# Substitutions in an antibody Fv against a DUF2188 protein

The target is a DUF2188 domain-containing protein from Bacillaceae.

Target sequence: MKQYVFSFQTDQGKTVVWEEAILASGMMEAFSKAQRLLIKYKQEKGVPVRIRYKGVRYRHTDIA

Starting Fv, with heavy (HC) and light (LC) chains each numbered sequentially: VH: QVQLQQSGPRLVRPSQTLSLTCAISGDSITNEFYLWSWIRQSPSRGLEWLGRTNAGDPPDNEYAVSVKSRITVNPDTSRNQFTLQLNSVTPEDTALYYCARVDFIYFDFALDYWGQGTLVTVSS VL: QSALTQPASVSGSPGQSITISCTGTSSDIGDYSYVTWYQQHPDKAPKVLLYYDSDRASGVSSRFSGSKSGNTASLTISGLQAEDQADYHCSSTTDNFYVVFGGGTKLTVL

Modelled complex:
């Protein structure tokens, strides 16, 4: 499994940017999980949230 | 400069397999920020997305419901190309076929580079 | 049948503005789905005009703008020019990341 990294940003009021690393066995699984997080954050924050895919993150054990 | 170059036969008989190849230059098929797609266009149906591959290990392929039982998209990382195979064709599969690169960084899955198009006629 | 609804044709005079609509269900066009607009001249492959509802592709004139409200996306072309005469397609990504297209709109510049 790989860590797929996404950034989230709010565009109303104060601008806040944060990242989530999603553990998944494939890209579409990761994107589906990220889409669900996006919906959750929009509901929790009550403001628009923008998402961006940042790529795969590898740990040292994953490289070796 | 990214370019997609298509090749394959333009005439296919009913019940046979339509096979097309898309060769990529200026980018790698294994680039993690892109997917690789096939699309067709006809006067009656307009643009129709057929399927895509990410050329991953394992590959993560998705196909349109309308062709899912008959389609295969195969990456070939050693040749930096990908193919379309569409089995059991009928005259309704006559269309202008395109390959395209998919940019999905913002979840819009935009088709930012297209091949030149191949008009495939399915006829006896 | 196209998943997204576009008008079959629109027309305008040089210098005027026109708007092309693209409407889908909430699963096809909504808060978490993003619309791409393509321009297609005769005998050419489509090319991207706008990403992410409103972001212009490299080299695309600021005369092209996009917006989205509810389940409808809009492409606006201001200062119409003869070379804007083309087919325009919208696309969106479904909840399952399938790409769907509108039926296309033929723009005539009179």
């Amino acid at each position: 499994m790989k860590q797929y990294v996404f950034s989230f940003q709010t565009d109303q009021g104060k601008t806040v940017v944060w990242e989530e690393a999603i553990l998944a066995s494939g890209m579409m699984e990761a994107f589906s999980k990220a889409q669900r997080l996006l919906i959750k954050y929009k509901q929790e924050k009550g403001v628009p949230v923008r998402i961006r895919y940042k790529g795969v993150r590898y740990r040292h054990t994953d490289i070796a | 400069q990214v370019q997609l170059q298509q090749s394959g036969p333009r005439l296919v008989r009913p019940s046979q397999t339509l096979s097309l190849t898309c060769a990529i230059s200026g980018d790698s098929i294994t680039n993690e920020f892109y997917l690789w797609s096939w699309i067709r266009q006809s006067p009656s149906r307009g643009l129709e997305w057929l399927g895509r591959t990410n050329a991953g290990d394992p590959p993560d392929n998705e196909y349109a419901v309308s062709v899912k039982s008959r389609i295969t998209v195969n990456p070939d990382t050693s040749r930096n190309q990908f193919t379309l195979q569409l089995n059991s064709v009928t005259p309704e599969d006559t269309a202008l076929y395109y390959c395209a690169r998919v940019d999905f960084i913002y979840f819009d899955f935009a088709l930012d580079y297209w091949g030149q198009g191949t008009l495939v006629t399915v006829s006896s | 049948q196209s998943a997204l609804t576009q008008p079959a044709s629109v027309s305008g005079s040089p210098g005027q503005s026109i708007t092309i609509s693209c409407t889908g269900t909430s699963s096809d066009i909504g808060d978490y789905s993003y619309v791409t607009w393509y321009q297609q001249h005769p005998d050419k492959a489509p090319k991207v005009l706008l990403y992410y509802d409103s972001d212009r592709a490299s080299g695309v004139s600021s005369r092209f703008s996009g917006s989205k409200s509810g389940n409808t996306a809009s492409l606006t072309i201001s200062g119409l020019q003869a070379e804007d005469q083309a087919d325009y397609h919208c696309s969106s990504t479904t909840d399952n990341f399938y790409v769907v297209f509108g039926g296309g709109t033929k723009l005539t510049v009179l």

Every structure and outcome here is a computed prediction, not a laboratory measurement.

## Trial 1: HC Phe107Tyr

HC Phe107, in CDR-H3, nestles against target Phe6, Phe31, Ala34 and Ile51, where helix meets strands. Tyrosine adds a hydroxyl to its ring.

The substitution is predicted to destabilize the complex severely and is dropped. The variant cannot be placed reliably, so its contacts are unknown. This nonpolar pocket probably accommodates a polar group poorly.

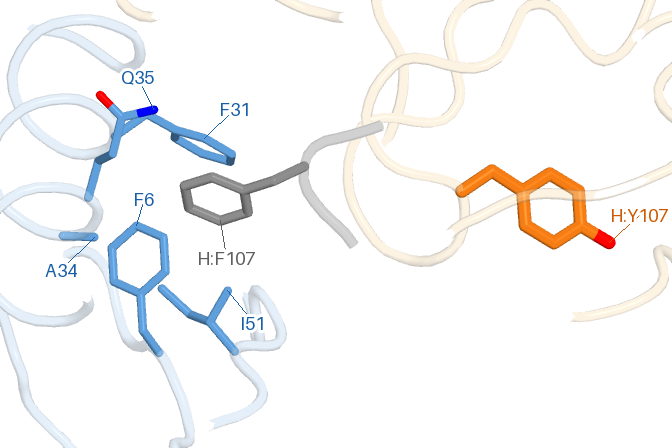
HC Phe107Tyr overlaid on the earlier pose, with the old side chain gray, the new one orange, and target Phe6, Phe31, Ala34, Gln35 and Ile51 blue. In every panel, a dashed line is a polar contact in that particular model; the text goes by what most predictions agree on, which may be fewer bonds.

## Trial 2: HC Asn54Phe + HC Asp103Asn

HC Asn54, in CDR-H2, only grazes target Met27. HC Asp103, in CDR-H3, has no lasting contact with the target.

This variant is a keeper, predicted to bind better, and becomes the working design. HC Phe54 rests against target Met27, while HC Asn103 stays disengaged. An aromatic ring suits methionine's polarizable side chain, but removing the aspartate's charge may also help, and neither substitution is tested alone.

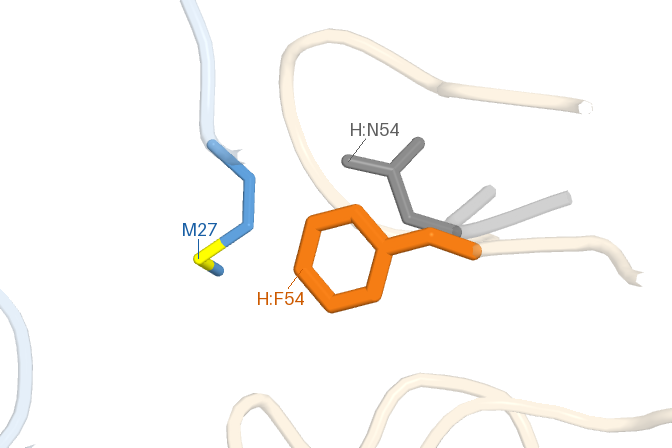
HC Asn54Phe beside target Met27.

## Trial 3: HC Arg52His

HC Arg52, in CDR-H2, makes glancing contact with target Met28. Histidine is shorter and mostly uncharged.

Following the substitution, the Fv is predicted to bind more weakly, so arginine stays. HC His52 has no stable target contact, and a backbone hydrogen bond between HC Asp57 and target Lys2 disappears. The arginine may act indirectly, by holding its loop in shape.

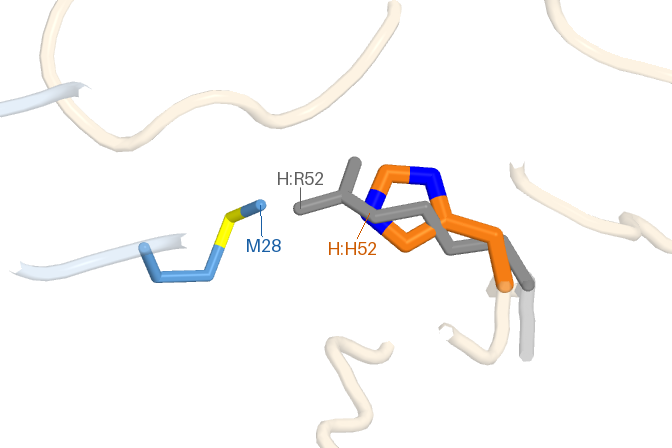
HC Arg52His with target Met28.

## Trial 4: HC Ile105Leu

HC Ile105, in CDR-H3, leans on target Arg52 and shares a backbone-to-backbone hydrogen bond with target Tyr53.

With leucine in place, modelled binding should persist about unchanged, and the working design keeps isoleucine. HC Leu105 retains the hydrogen bond but lies against target Tyr53 instead of Arg52. Target Met28 gains contact with HC Asp60 and loses it with LC Phe97. The backbone bond, available to either residue, plausibly matters more than side-chain branching.

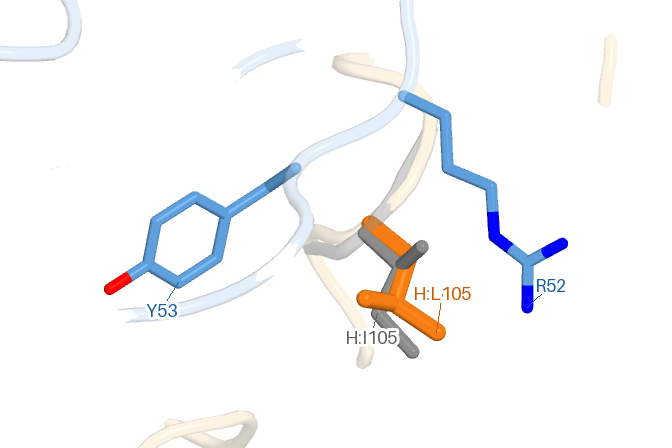
HC Ile105Leu with target Arg52 and Tyr53.

## Trial 5: HC Glu32Tyr + LC Tyr34Ile

HC Glu32, in CDR-H1, hydrogen-bonds to the backbone of target Val56. LC Tyr34, in CDR-L1, brushes target Leu38, Val49 and Ile51.

In the modelled complex, the variant binds far less favorably than the working design and is discarded. No trustworthy pose emerges to explain why. A bulky ring may be unable to replace the glutamate's hydrogen bond, or isoleucine may leave a gap in CDR-L1.

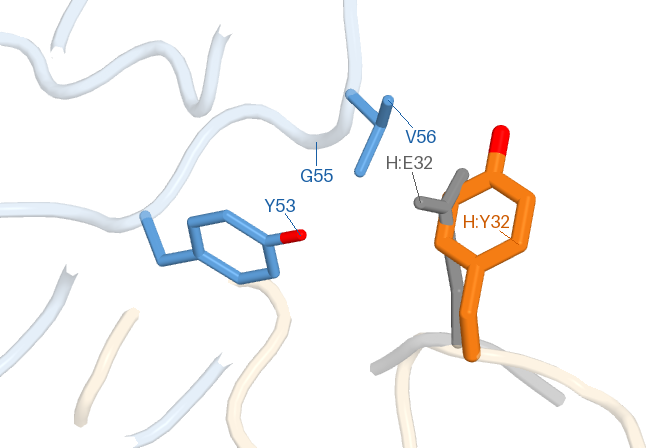
HC Glu32Tyr overlaid on the earlier pose, with target Tyr53, Gly55 and Val56.

## Trial 6: HC Glu32Gln + HC Phe33Val

Both positions lie in CDR-H1. HC Glu32 bonds to the target Val56 backbone, and HC Phe33 covers target strand residues Tyr53, Lys54 and Gly55.

The predicted change in binding is a decrease, and neither substitution is kept. HC Gln32 loses steady contact, HC Val33 reaches only target Tyr53, and the bond between HC Asp57 and target Lys2 is lost. Glutamine's weaker hydrogen-bond acceptance and valine's smaller surface are both possible causes.

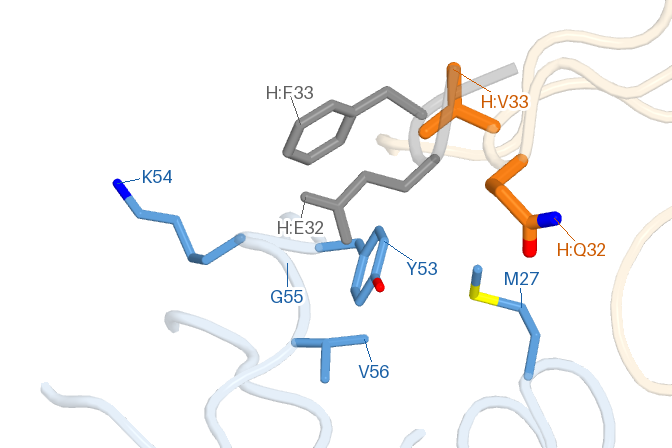
HC Glu32Gln + HC Phe33Val with target Met27, Tyr53, Lys54, Gly55 and Val56.

## Trial 7: HC Ile105Leu + HC Phe107Gln

In CDR-H3, HC Ile105 meets target Arg52 and the Tyr53 backbone, while HC Phe107 occupies the pocket of target Phe6, Phe31, Ala34 and Ile51.

The computed outcome is a greatly destabilized complex, and the pair is dropped. HC Leu105 keeps only its backbone bond. HC Gln107 touches target Phe31 and Ile51 but misses Phe6 and Ala34, and HC Asp57 loses its bond to target Lys2. Since leucine alone is neutral, the likely cause is a polar amide replacing the ring in a hydrophobic pocket.

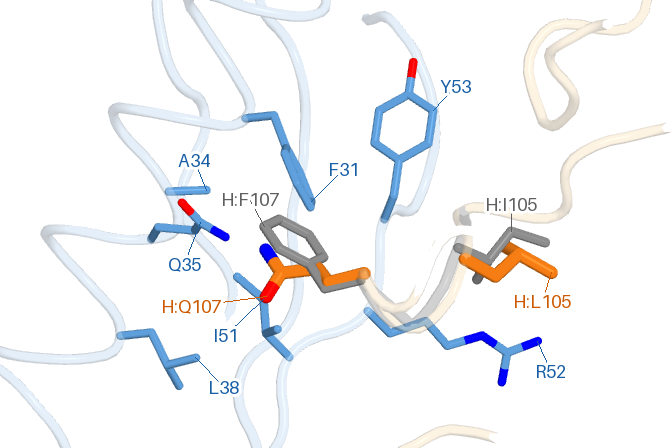
HC Ile105Leu + HC Phe107Gln with target Phe31, Ala34, Gln35, Leu38, Ile51, Arg52 and Tyr53.

## Trial 8: HC Phe109Ser

HC Phe109, in CDR-H3, sits against Phe31 on the target helix. Serine is small and polar.

This variant is one to drop, with much worse predicted binding. HC Ser109 makes no consistent contact, and HC Tyr106 comes away from target Arg52. Removing the ring probably both uncovers hydrophobic surface and loosens the rest of CDR-H3.

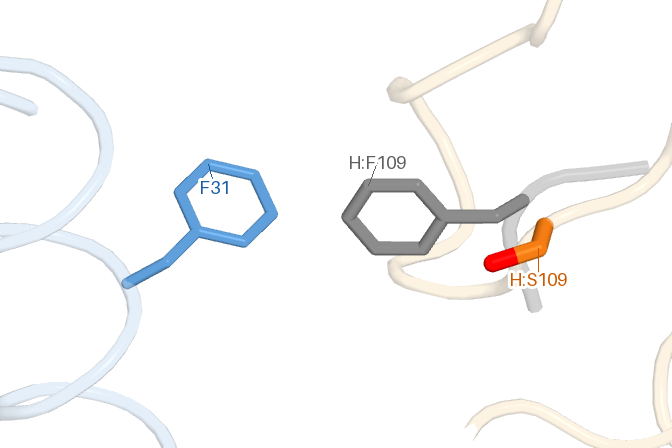
HC Phe109Ser with target Phe31.

## Trial 9: HC Phe33Ser + LC Tyr52Phe

HC Phe33 spans target Tyr53, Lys54 and Gly55. LC Tyr52, in CDR-L2, lies along target Arg50 and hydrogen-bonds to the target Ile51 backbone.

Following these substitutions, the Fv is expected to bind about as strongly as before, and the working design stands. HC Ser33 disengages, while LC Phe52 keeps the packing but loses the hydrogen bond. Unless the two changes offset each other, both lost interactions seem dispensable. That points toward HC Glu32Gln as the costlier change in trial 6, without proving it.

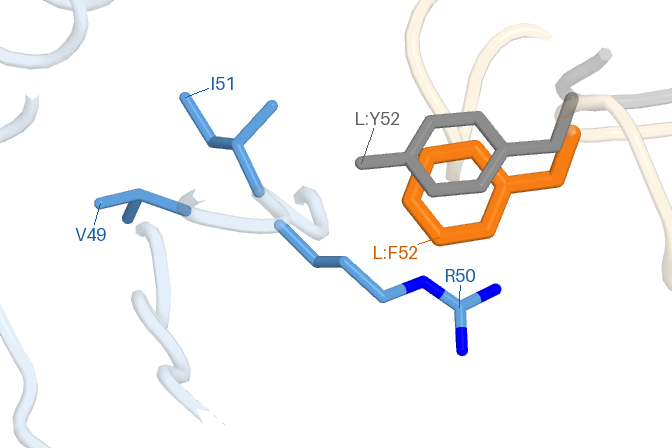
LC Tyr52Phe with target Val49, Arg50 and Ile51.

## Trial 10: HC Asp57Tyr + HC Tyr106Ala

HC Asp57, in CDR-H2, makes a backbone hydrogen bond to target Lys2. HC Tyr106, in CDR-H3, rests on target Arg52.

When both substitutions are applied, modelled binding weakens, so neither is carried forward. HC Tyr57 preserves the backbone bond, but HC Ala106 merely skims target Ile51. Aromatic rings pair well with arginine, so losing that pairing is a plausible cause, although removing a negative charge near target Lys2 could contribute.

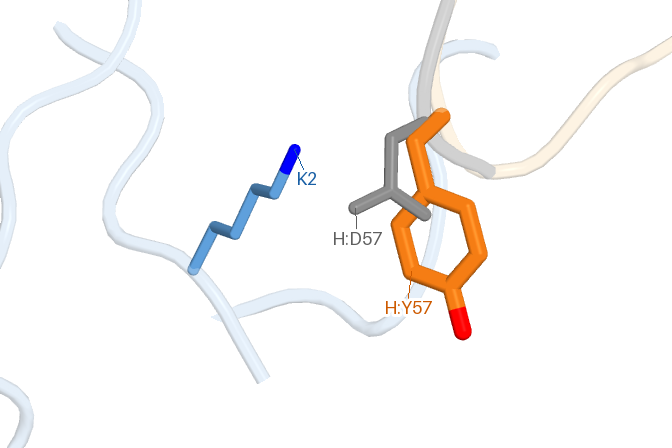
HC Asp57Tyr with target Lys2.

## Trial 11: HC Ile105Gln

HC Ile105 touches target Arg52 and pairs its backbone with that of target Tyr53. Glutamine is longer and polar.

In the computed complex, the variant binds more favorably and becomes the working design. HC Gln105 keeps the backbone bond but gives up the packing, and HC Phe107 loses contact with target Ala34. These contacts do not explain the gain.

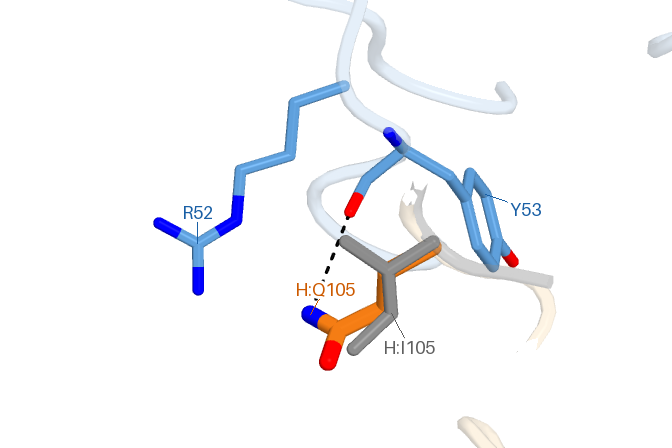
HC Ile105Gln with target Arg52 and Tyr53.

## Trial 12: HC Phe104Ile

HC Phe104, in CDR-H3, sits among target Met27, Phe31 and Tyr53. Isoleucine is smaller but still hydrophobic.

Predicted binding increases, and the substitution joins the working design. HC Ile104 reaches the same residues, while HC Glu32 gains a hydrogen bond to target Tyr53 and contact with target Gly55. The smaller side chain may let CDR-H1 settle closer while keeping the nonpolar patch covered.

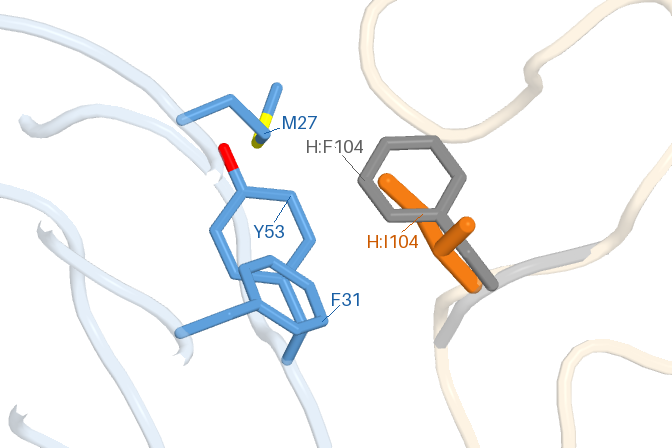
HC Phe104Ile with target Met27, Phe31 and Tyr53.

## Trial 13: LC Phe97Asn

LC Phe97, in CDR-L3, lies across the target helix at Met28, Phe31, Ser32 and Gln35.

Asparagine is predicted to destabilize the complex sharply and is rejected. LC Asn97 only grazes those residues. HC Glu32 loses its newly gained contacts, and HC Asp57 its bond to target Lys2. HC Asp60 now bonds to the backbone of target Met27 and Met28, and HC Phe107 reaches target Leu38, but these gains apparently cannot replace a broad ring against the helix.

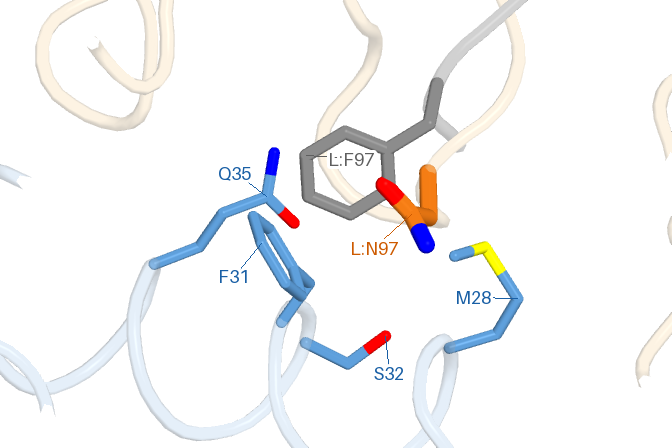
LC Phe97Asn with target Met28, Phe31, Ser32 and Gln35.

## Trial 14: LC Asp31His

LC Asp31, in CDR-L1, touches target Lys42 and forms a salt bridge with it.

The variant shows no real gain or loss in predicted binding, so aspartate stays. LC His31 loses the bridge and scarcely meets the lysine. The charge pair may be worth little because water solvates both partners well when they separate.

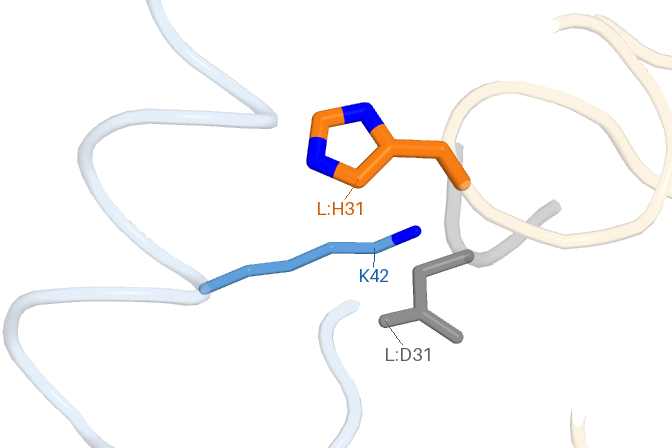
LC Asp31His with target Lys42.

## Trial 15: LC Tyr52Trp

LC Tyr52 rests against target Arg50 and bonds to the target Ile51 backbone. Tryptophan has a larger aromatic face.

Following the substitution, the Fv is predicted to bind about as strongly as before, and tyrosine is retained. LC Trp52 contacts target Arg50 and Arg52 but lacks the hydrogen bond, and HC Glu32 slips off target Gly55. Together with trial 9, this suggests that an aromatic ring against target Arg50 is enough here.

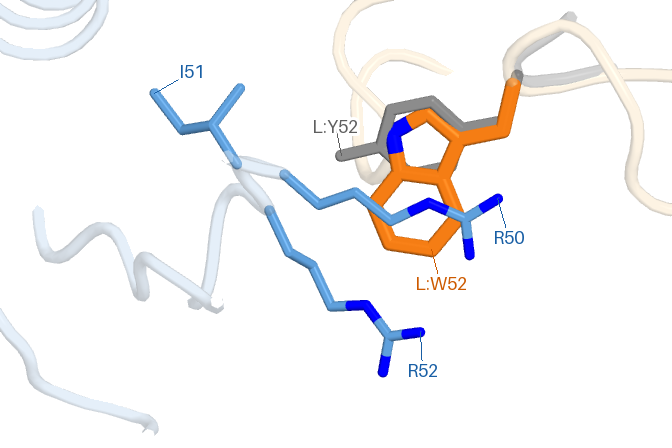
LC Tyr52Trp with target Arg50, Ile51 and Arg52.

## Trial 16: HC Gln105Ile

HC Gln105 meets the target only through its backbone bond with Tyr53. This substitution restores the starting residue, now beside HC Ile104.

With isoleucine restored, modelled binding should remain about level, so glutamine stays. HC Ile105 keeps the bond and regains target Arg52, and HC Phe109 picks up target Met28. Glutamine's advantage in trial 11 may therefore depend on the neighboring residue.

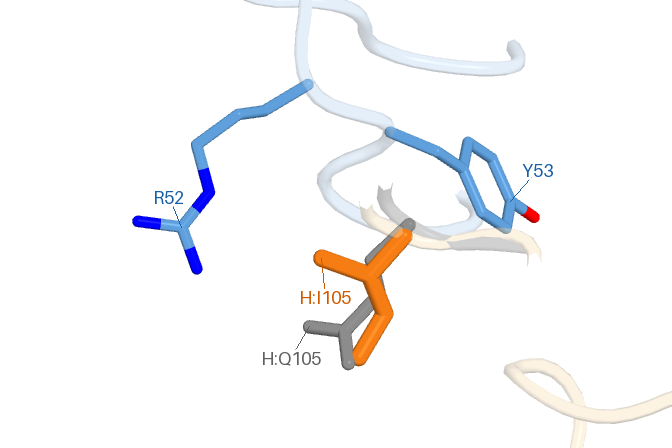
HC Gln105Ile with target Arg52 and Tyr53.

## Trial 17: HC Gln105Met

HC Gln105, backbone-bonded to target Tyr53, is exchanged for a nonpolar residue of similar length.

In the modelled complex, the variant binds about as favorably as the working design and is not adopted. HC Met105 makes the same backbone bond and nothing more, consistent with a position that works mainly through its main chain.

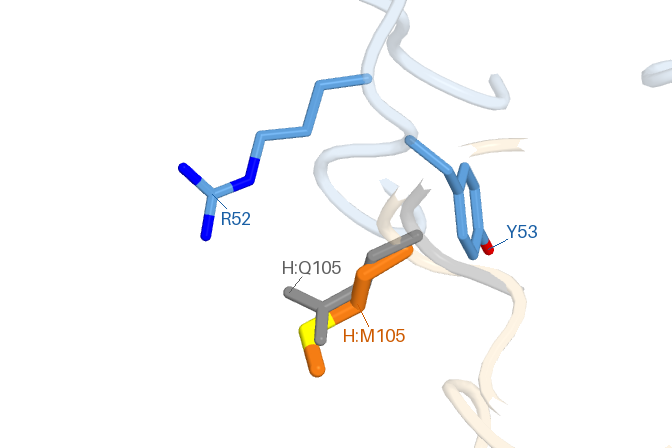
HC Gln105Met with target Arg52 and Tyr53.

## The final design and what the predictions favor

The best design comes from trial 12 and carries HC Asn54Phe + HC Asp103Asn + HC Phe104Ile + HC Ile105Gln. It is predicted to bind far better than the starting Fv, with a confidently modelled interface.

Final sequence: VH: QVQLQQSGPRLVRPSQTLSLTCAISGDSITNEFYLWSWIRQSPSRGLEWLGRTFAGDPPDNEYAVSVKSRITVNPDTSRNQFTLQLNSVTPEDTALYYCARVNIQYFDFALDYWGQGTLVTVSS VL: QSALTQPASVSGSPGQSITISCTGTSSDIGDYSYVTWYQQHPDKAPKVLLYYDSDRASGVSSRFSGSKSGNTASLTISGLQAEDQADYHCSSTTDNFYVVFGGGTKLTVL

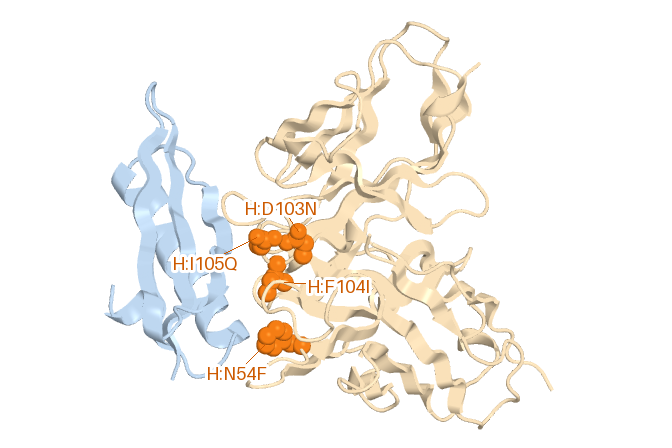
The final complex, with the target pale blue, the binder pale orange, and side chains that differ from the start as orange spheres.

Above all, the predictions favor hydrophobic cover around target Phe31. Phenylalanines at HC 107, HC 109 and LC 97 carry this core. Beside them, isoleucine is preferred to phenylalanine at HC 104. HC Phe54 extends the cover on target Met27, though its benefit is seen only together with HC Asp103Asn.

Along the target strands, HC 105 supplies a backbone bond to target Tyr53 and accepts varied side chains. The predictions also favor keeping HC Arg52 and, on the weaker evidence of paired substitutions, HC Glu32 by target Val56 and HC Tyr106 against target Arg52. HC 33 and LC 31 appear more forgiving, and LC 52 tolerates other aromatic rings.

The changes to avoid are small or polar replacements for the core phenylalanines, including even an added hydroxyl at HC 107.